The target is a putative 3-methyladenine DNA glycosylase from Enterousia.

Target sequence: MPLPREFYLQDPFVAARELVGAWLCRQMPDGSFIRARICELELYLDNDRACHAFGGRCTPRNDAMFMAGGHAYVYLCYGLHNMLNIVLGPAGTPAAVLIRALEYDDCNGPGKLCKTLNITRADNKLDLTRGEKIWIDARDTLPKIKTGPRIGVDYAGADAGLPYRFLIANSPYISKPIK

Starting binder: NPDELDIDEVKGVSKKDKKKIKELLEEFGLGKDMSKSEILHQMYELATEEDAMIVQKFAKKAGVKMDKDF

Structure prediction before any mutation:
């Protein structure tokens, strides 16, 4: 069963941790179906210099972040890599998690998983609570979670060190280990 | 100040591309109390596909690395 709207409206730190080990479900356009455990994600908040919406910044590119939690925010990075984010929190308060890895072949990176699951900008603003095309099922086991700094945000100064990357400890599917 | 972005002083960039960078600064509300690296990384991630390529080329000439893990 898809996670309900209320799940995504929780405190973003609570929702982020509970998404670790949850099942990303993808009804593929070719009729096949993929269900894979989320093993690595990163939290972005509007008071964080690494966030697209820092300081309330809203553009046509990132306006999905301002929707109610439970919507996808998908953008194309470098013109090459789709990046799947899950919007959290109430409408008008931007927060999201970037999905960085799934426990599935060729899903140990945020661009790789979108390629494997055929997730593109066409999926931007998709309502994940409807159980259509893309949704998330609750985890059925409690993983051991490890936290650390996010990847590729050194430009954010002091915020680069925030422990907003959450992953399943010792999973071989992680994109980058915590040192 | 080496951490500040001075678009007109970046060498090897066309006037057309400099104009595009200035437009993106305004459109995305970037610049105030932000380092050169912070501005260009945010600009790159917020831009459309075609504009992002201009930003990437500009960032290289401005001495800003755009490192990514995908």
């Amino acid at each position: 069963m898809p996670l309900p709207r209320e799940f995504y409206l929780q405190d973003p730190f609570v929702a982020a941790r509970e998404l670790v080990g949850a099942w990303l479900c993808r009804q593929m356009p070719d009729g096949s179906f993929i269900r894979a455990r989320i093993c690595e994600l990163e939290l972005y908040l509007d008071n964080d210099r690494a966030c697209h919406a820092f300081g309330g910044r809203c553009t046509p590119r990132n306006d999905a972040m301002f929707m109610a939690g439970g919507h996808a925010y998908v953008y194309l990075c470098y013109g090459l890599h789709n990046m799947l984010n899950i919007v959290l929190g109430p409408a008008g308060t931007p927060a999201a998690v970037l999905i960085r890895a799934l426990e599935y072949d060729d899903c140990n990176g945020p661009g790789k998983l979108c390629k494997t699951l055929n997730i593109t900008r066409a999926d931007n603003k998709l309502d994940l609570t409807r159980g259509e095309k893309i949704w998330i099922d609750a985890r059925d086991t409690l993983p051991k979670i490890k936290t650390g700094p996010r990847i590729g945000v050194d430009y954010a100064g002091a915020d680069a060190g925030l422990p907003y990357r959450f992953l399943i400890a010792n999973s071989p599917y992680i994109s980058k280990p915590i040192k | 100040n080496p951490d500040e972005l001075d678009i007109d002083e970046v060498k090897g960039v066309s006037k057309k591309d400099k104009k595009k960078i200035k437009e993106l600064l305004e459109e995305f509300g970037l610049g105030k109390d932000m380092s050169k690296s912070e501005i260009l990384h945010q600009m790159y991630e917020l831009a459309t596909e075609e504009d992002a390529m201009i930003v990437q080329k500009f960032a290289k000439k401005a001495g800003v690395k755009m490192d990514k893990d995908f």

Every structure and outcome here is computed, and none is measured in a lab.

We begin with Q42H and E45Q, on the binder's second helix. Q42 hydrogen-bonds to the target's backbone at R49 and C51, while E45 contacts target H52 and R61. As a result of these edits, predicted affinity is gained. H42 keeps the R49 bond and leans on target F54, and Q45 stays against H52 while hydrogen-bonding to target Y155. Either edit could be responsible, and both enter our best design so far, the incumbent.

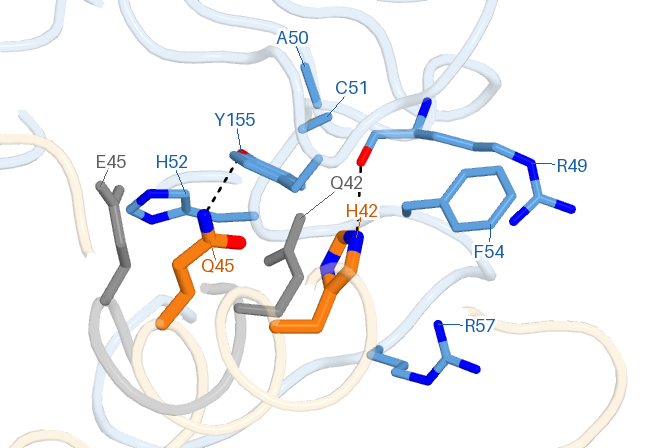
Q42H and E45Q near target R49, H52, F54 and Y155, with old side chains gray, new ones orange and target residues blue. In every panel, a dashed line is a polar contact in that particular model; only those that persist from model to model count as bonds in the text.

Now H42W, replacing the histidine that meets target R49 and F54. The predicted consequence for complex formation is a large loss. No reliable pose emerges, perhaps because tryptophan's double ring is too bulky here.

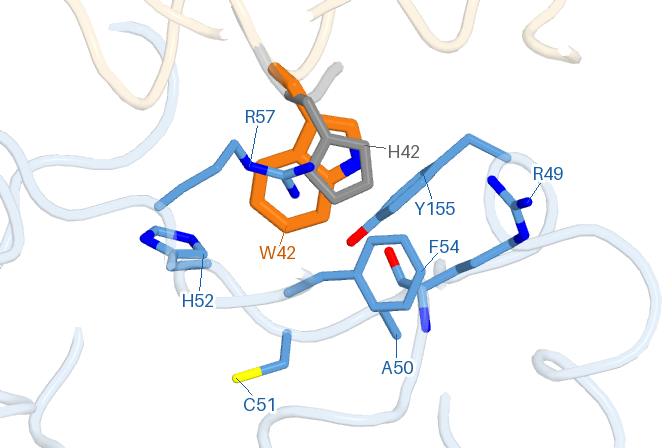
H42W beside target R49, H52 and F54.

Next come L46I and F70Y. In the second helix, L46 lies against target R57 and T59, and the terminal F70 rests on target H81. The pair compromises predicted affinity. The binder shifts: I46 makes a backbone hydrogen bond to target R61, Y70 meets target C77, Y78 and M83, and the binder's F28 and G29 lose their bonds to R57. That rearrangement may be the cost, but we cannot assign it to one edit.

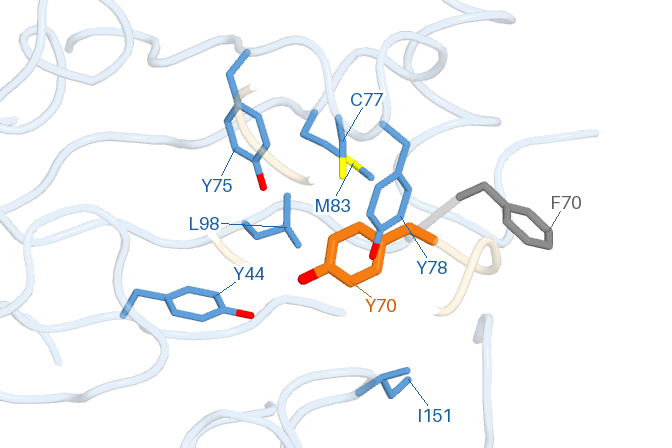
F70Y near target C77, Y78 and M83.

This trial combines H42S with L46I, changing the residues against target R49 and F54 and against R57 and T59. The outcome for predicted binding is a steep decline, with no trustworthy pose. Since a pose survived L46I before, we might suspect that serine is too short, though it is never tested alone.

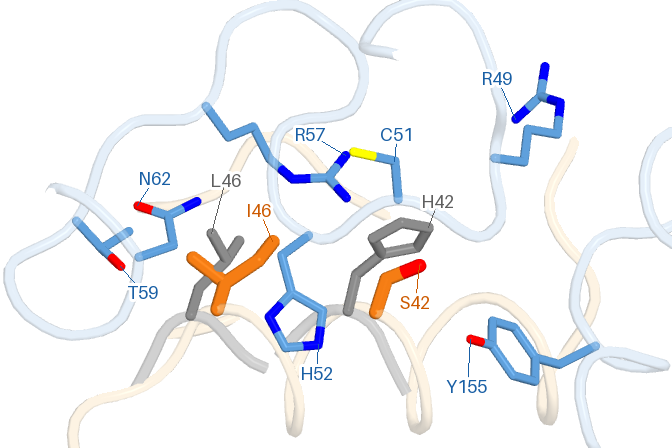
H42S and L46I near target R49, H52, R57 and T59.

Take H41V with A47W. H41, in the second helix, rests on target Y155, and A47, in the following loop, hydrogen-bonds through its backbone to target R61. With these edits, much of the predicted affinity is lost, and the binder has no dependable placement. Losing a ring against Y155 could explain it, as could crowding from tryptophan.

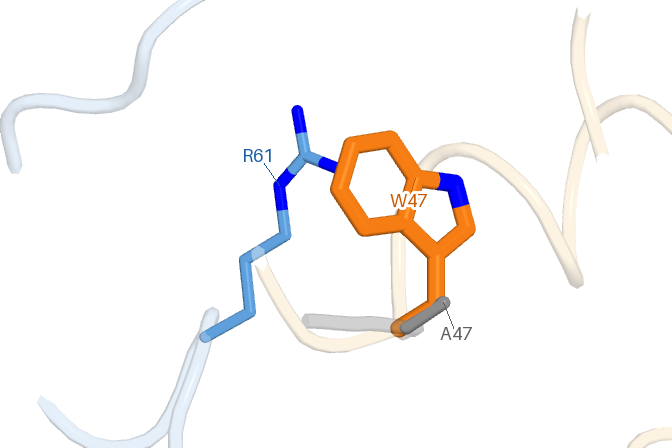
A47W beside target R61, with the variant laid onto the earlier design's pose.

D33R reverses the charge of a loop residue that only grazes target R49. The consequence for the computed complex is no real difference. Arginine also just brushes R49, so the position is probably too peripheral for its charge to matter much.

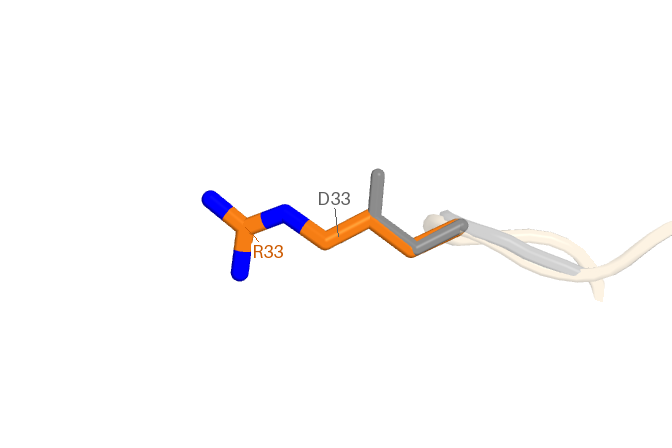
D33R, with no target residue close enough to draw.

A47N returns us to the loop alanine whose backbone bonds to target R61. The edit spares predicted affinity. N47 only skims target R61, L76 and R121. As the pose shifts, the binder's bonds to target R57 give way and its E27 forms a salt bridge with R61, so gains may offset losses.

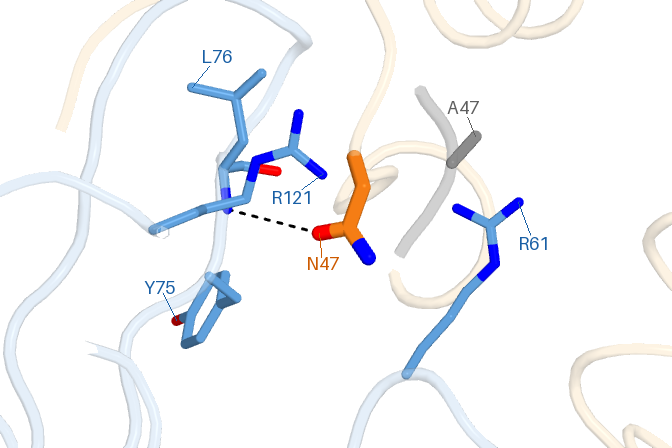
A47N near target R61, L76 and R121, with the old binder laid onto the new pose.

We move to the first helix with F28L. The phenylalanine lies on target T59, and its backbone bonds to target R57. The outcome for modelled binding is an improvement. L28 settles against target R61, and in the shifted pose E27 pairs with that arginine, while the binder's E38 and H42 reach target Y155 and A50, respectively. The smaller side chain may let the binder seat better. F28L joins the incumbent.

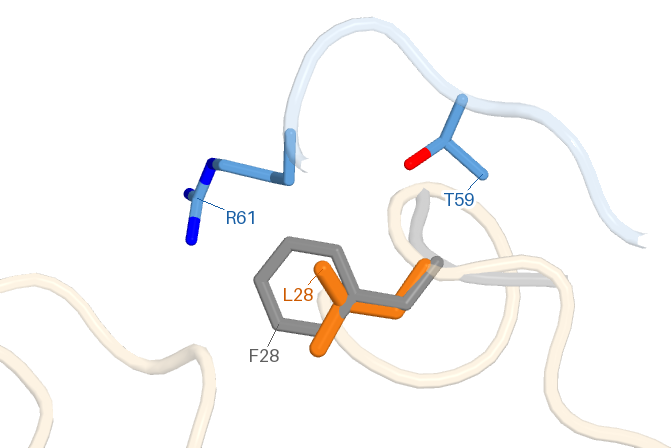
F28L near target T59 and R61, with the old binder laid onto the new pose.

Now L28F with A52V. L28 leans on target R61, and A52, in the third helix, hardly reaches target Y78 and G79. As a result of the pair, predicted affinity falls. V52 does contact Y78, but F28 makes only glancing contacts, and the binder's Y44 loses its backbone bond to Y78. This fits a preference for leucine at 28, although valine may share the blame.

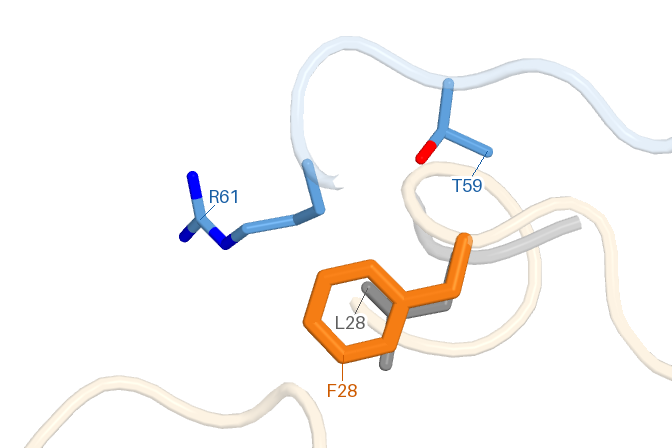
L28F near target T59 and R61.

S37L changes a second-helix serine at the very edge of target Y155. Its predicted consequence is a large loss, leaving no credible pose. So faint a contact does not explain this, though leucine may lack room, or serine may help start the helix.

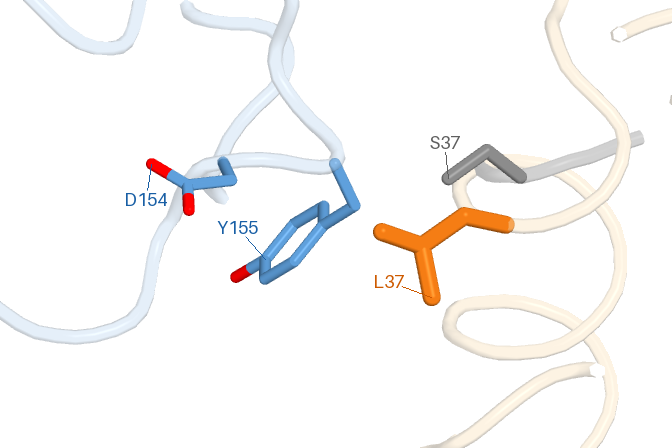
S37L near target D154 and Y155.

Consider E27V, at the first-helix glutamate that forms a salt bridge with target R61. The edit leaves predicted affinity about the same. Valine merely brushes target T59, which suggests the bridge adds little, as is common for ion pairs exposed to water.

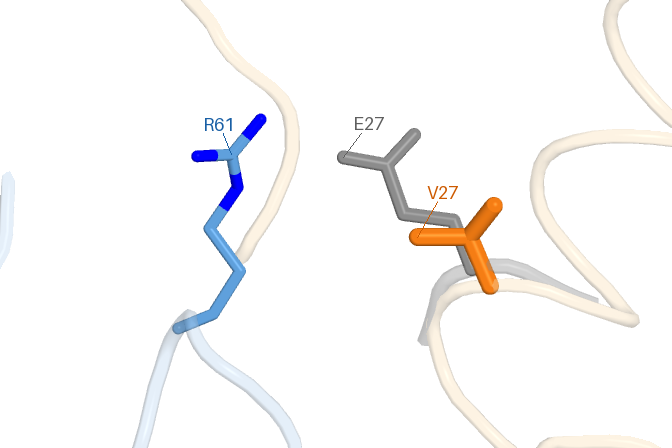
E27V beside target R61.

E27A puts a smaller side chain in place of that same partner of target R61. The outcome for predicted binding is essentially no change. Alanine makes no lasting contact, and the binder shifts, exchanging L28's contact with R61 for backbone bonds from L28 and G29 to target R57. Again the bridge looks dispensable.

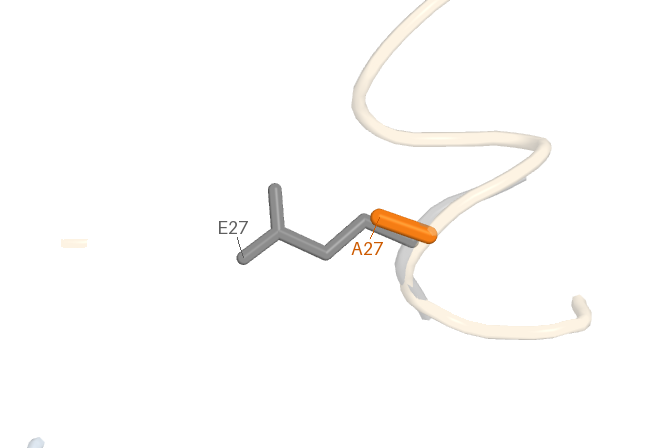
E27A, with the old binder laid onto the new pose and no target residue close enough to draw.

Next is H42R. The histidine bonds to the target's R49 backbone and now nestles against target A50, H52 and Y155. As a result of the edit, predicted affinity drops sharply. Arginine keeps the hydrogen bond, but brings its positive charge close to target R49 and R57, and the pose moves. Repulsion is a likely cause. With tryptophan and serine in mind, we can infer that this site prefers a medium-sized, uncharged polar residue.

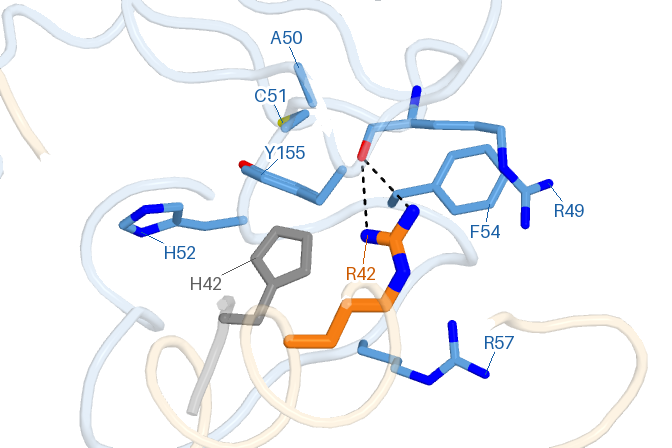
H42R among target R49, A50, H52, R57 and Y155.

Now L30F and E38D. The loop residue L30 rests on target R57, and E38, in the second helix, pairs with target R49 and lies against Y155. The consequence for the modelled complex is a heavy loss, with no convincing pose. Aspartate keeps the charge but may lack the reach, or phenylalanine may crowd R57. This trial cannot separate them.

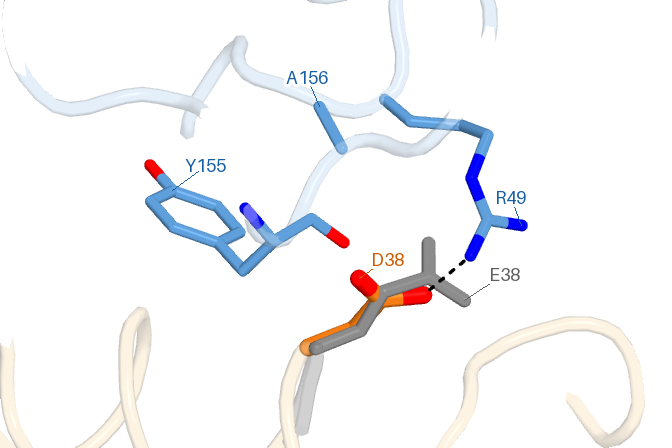
E38D near target R49 and Y155.

Y44M changes a second-helix tyrosine that lies against target Y78 and shares a backbone-to-backbone hydrogen bond with it. The edit greatly boosts predicted affinity. Methionine keeps both interactions. Meanwhile the binder's M66 comes against Y78, Q45 moves from Y78 to target Y75, and F70 trades contact with target P110 for a backbone bond to G111. A slimmer, flexible side chain plausibly lets its neighbours fit more closely. Y44M is carried forward.

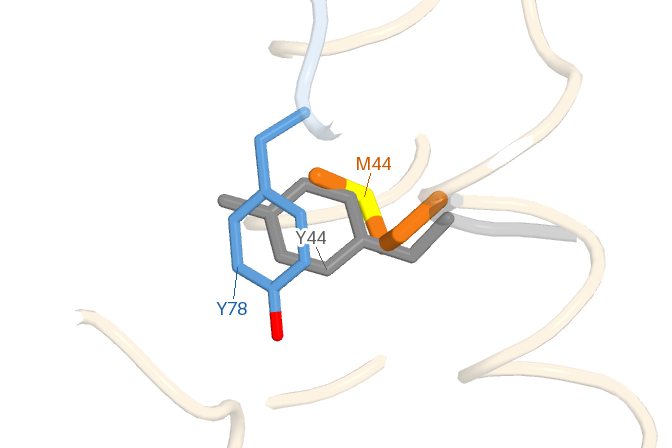
Y44M beside target Y78.

That incumbent is our best design overall. It carries F28L, Q42H, Y44M and E45Q, has a confidently modelled interface, and is predicted to bind far better than the start.

Final binder: NPDELDIDEVKGVSKKDKKKIKELLEELGLGKDMSKSEILHHMMQLATEEDAMIVQKFAKKAGVKMDKDF

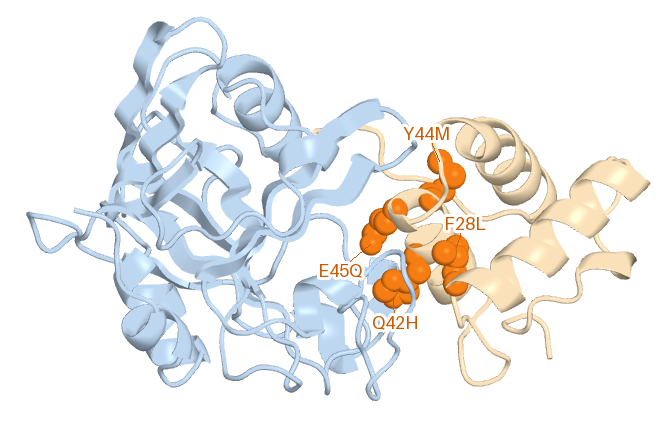
The whole final complex, with the target pale blue, the binder pale orange and the side chains that differ from the start as orange spheres.

So what does this target want? The predictions favor an interface centred on the binder's second helix. That means histidine at 42, bonded to the target's R49 backbone, and flexible, hydrophobic methionine at 44 against target Y78. Around them, the best design has neutral glutamine at 45 bonding to target H52 and Y155, histidine at 41 on Y155, and glutamate at 38 reaching R49, though none of these is tested alone. On the flanks, the predictions favor leucine over phenylalanine at 28, by target R61. Leucines at 30 and 46 rest on target R57 and H52, while M66 and F70 add hydrophobic cover around Y78.

Binder positions 27 and 33 tolerate the substitutions tried, and 47 accepts asparagine. The predictions argue against bulk or positive charge at 42, and against leucine at 37. They also disfavor, though only in paired edits, serine at 42, isoleucine at 46, valine at 41 or 52, tryptophan at 47, phenylalanine at 30, aspartate at 38 and tyrosine at 70.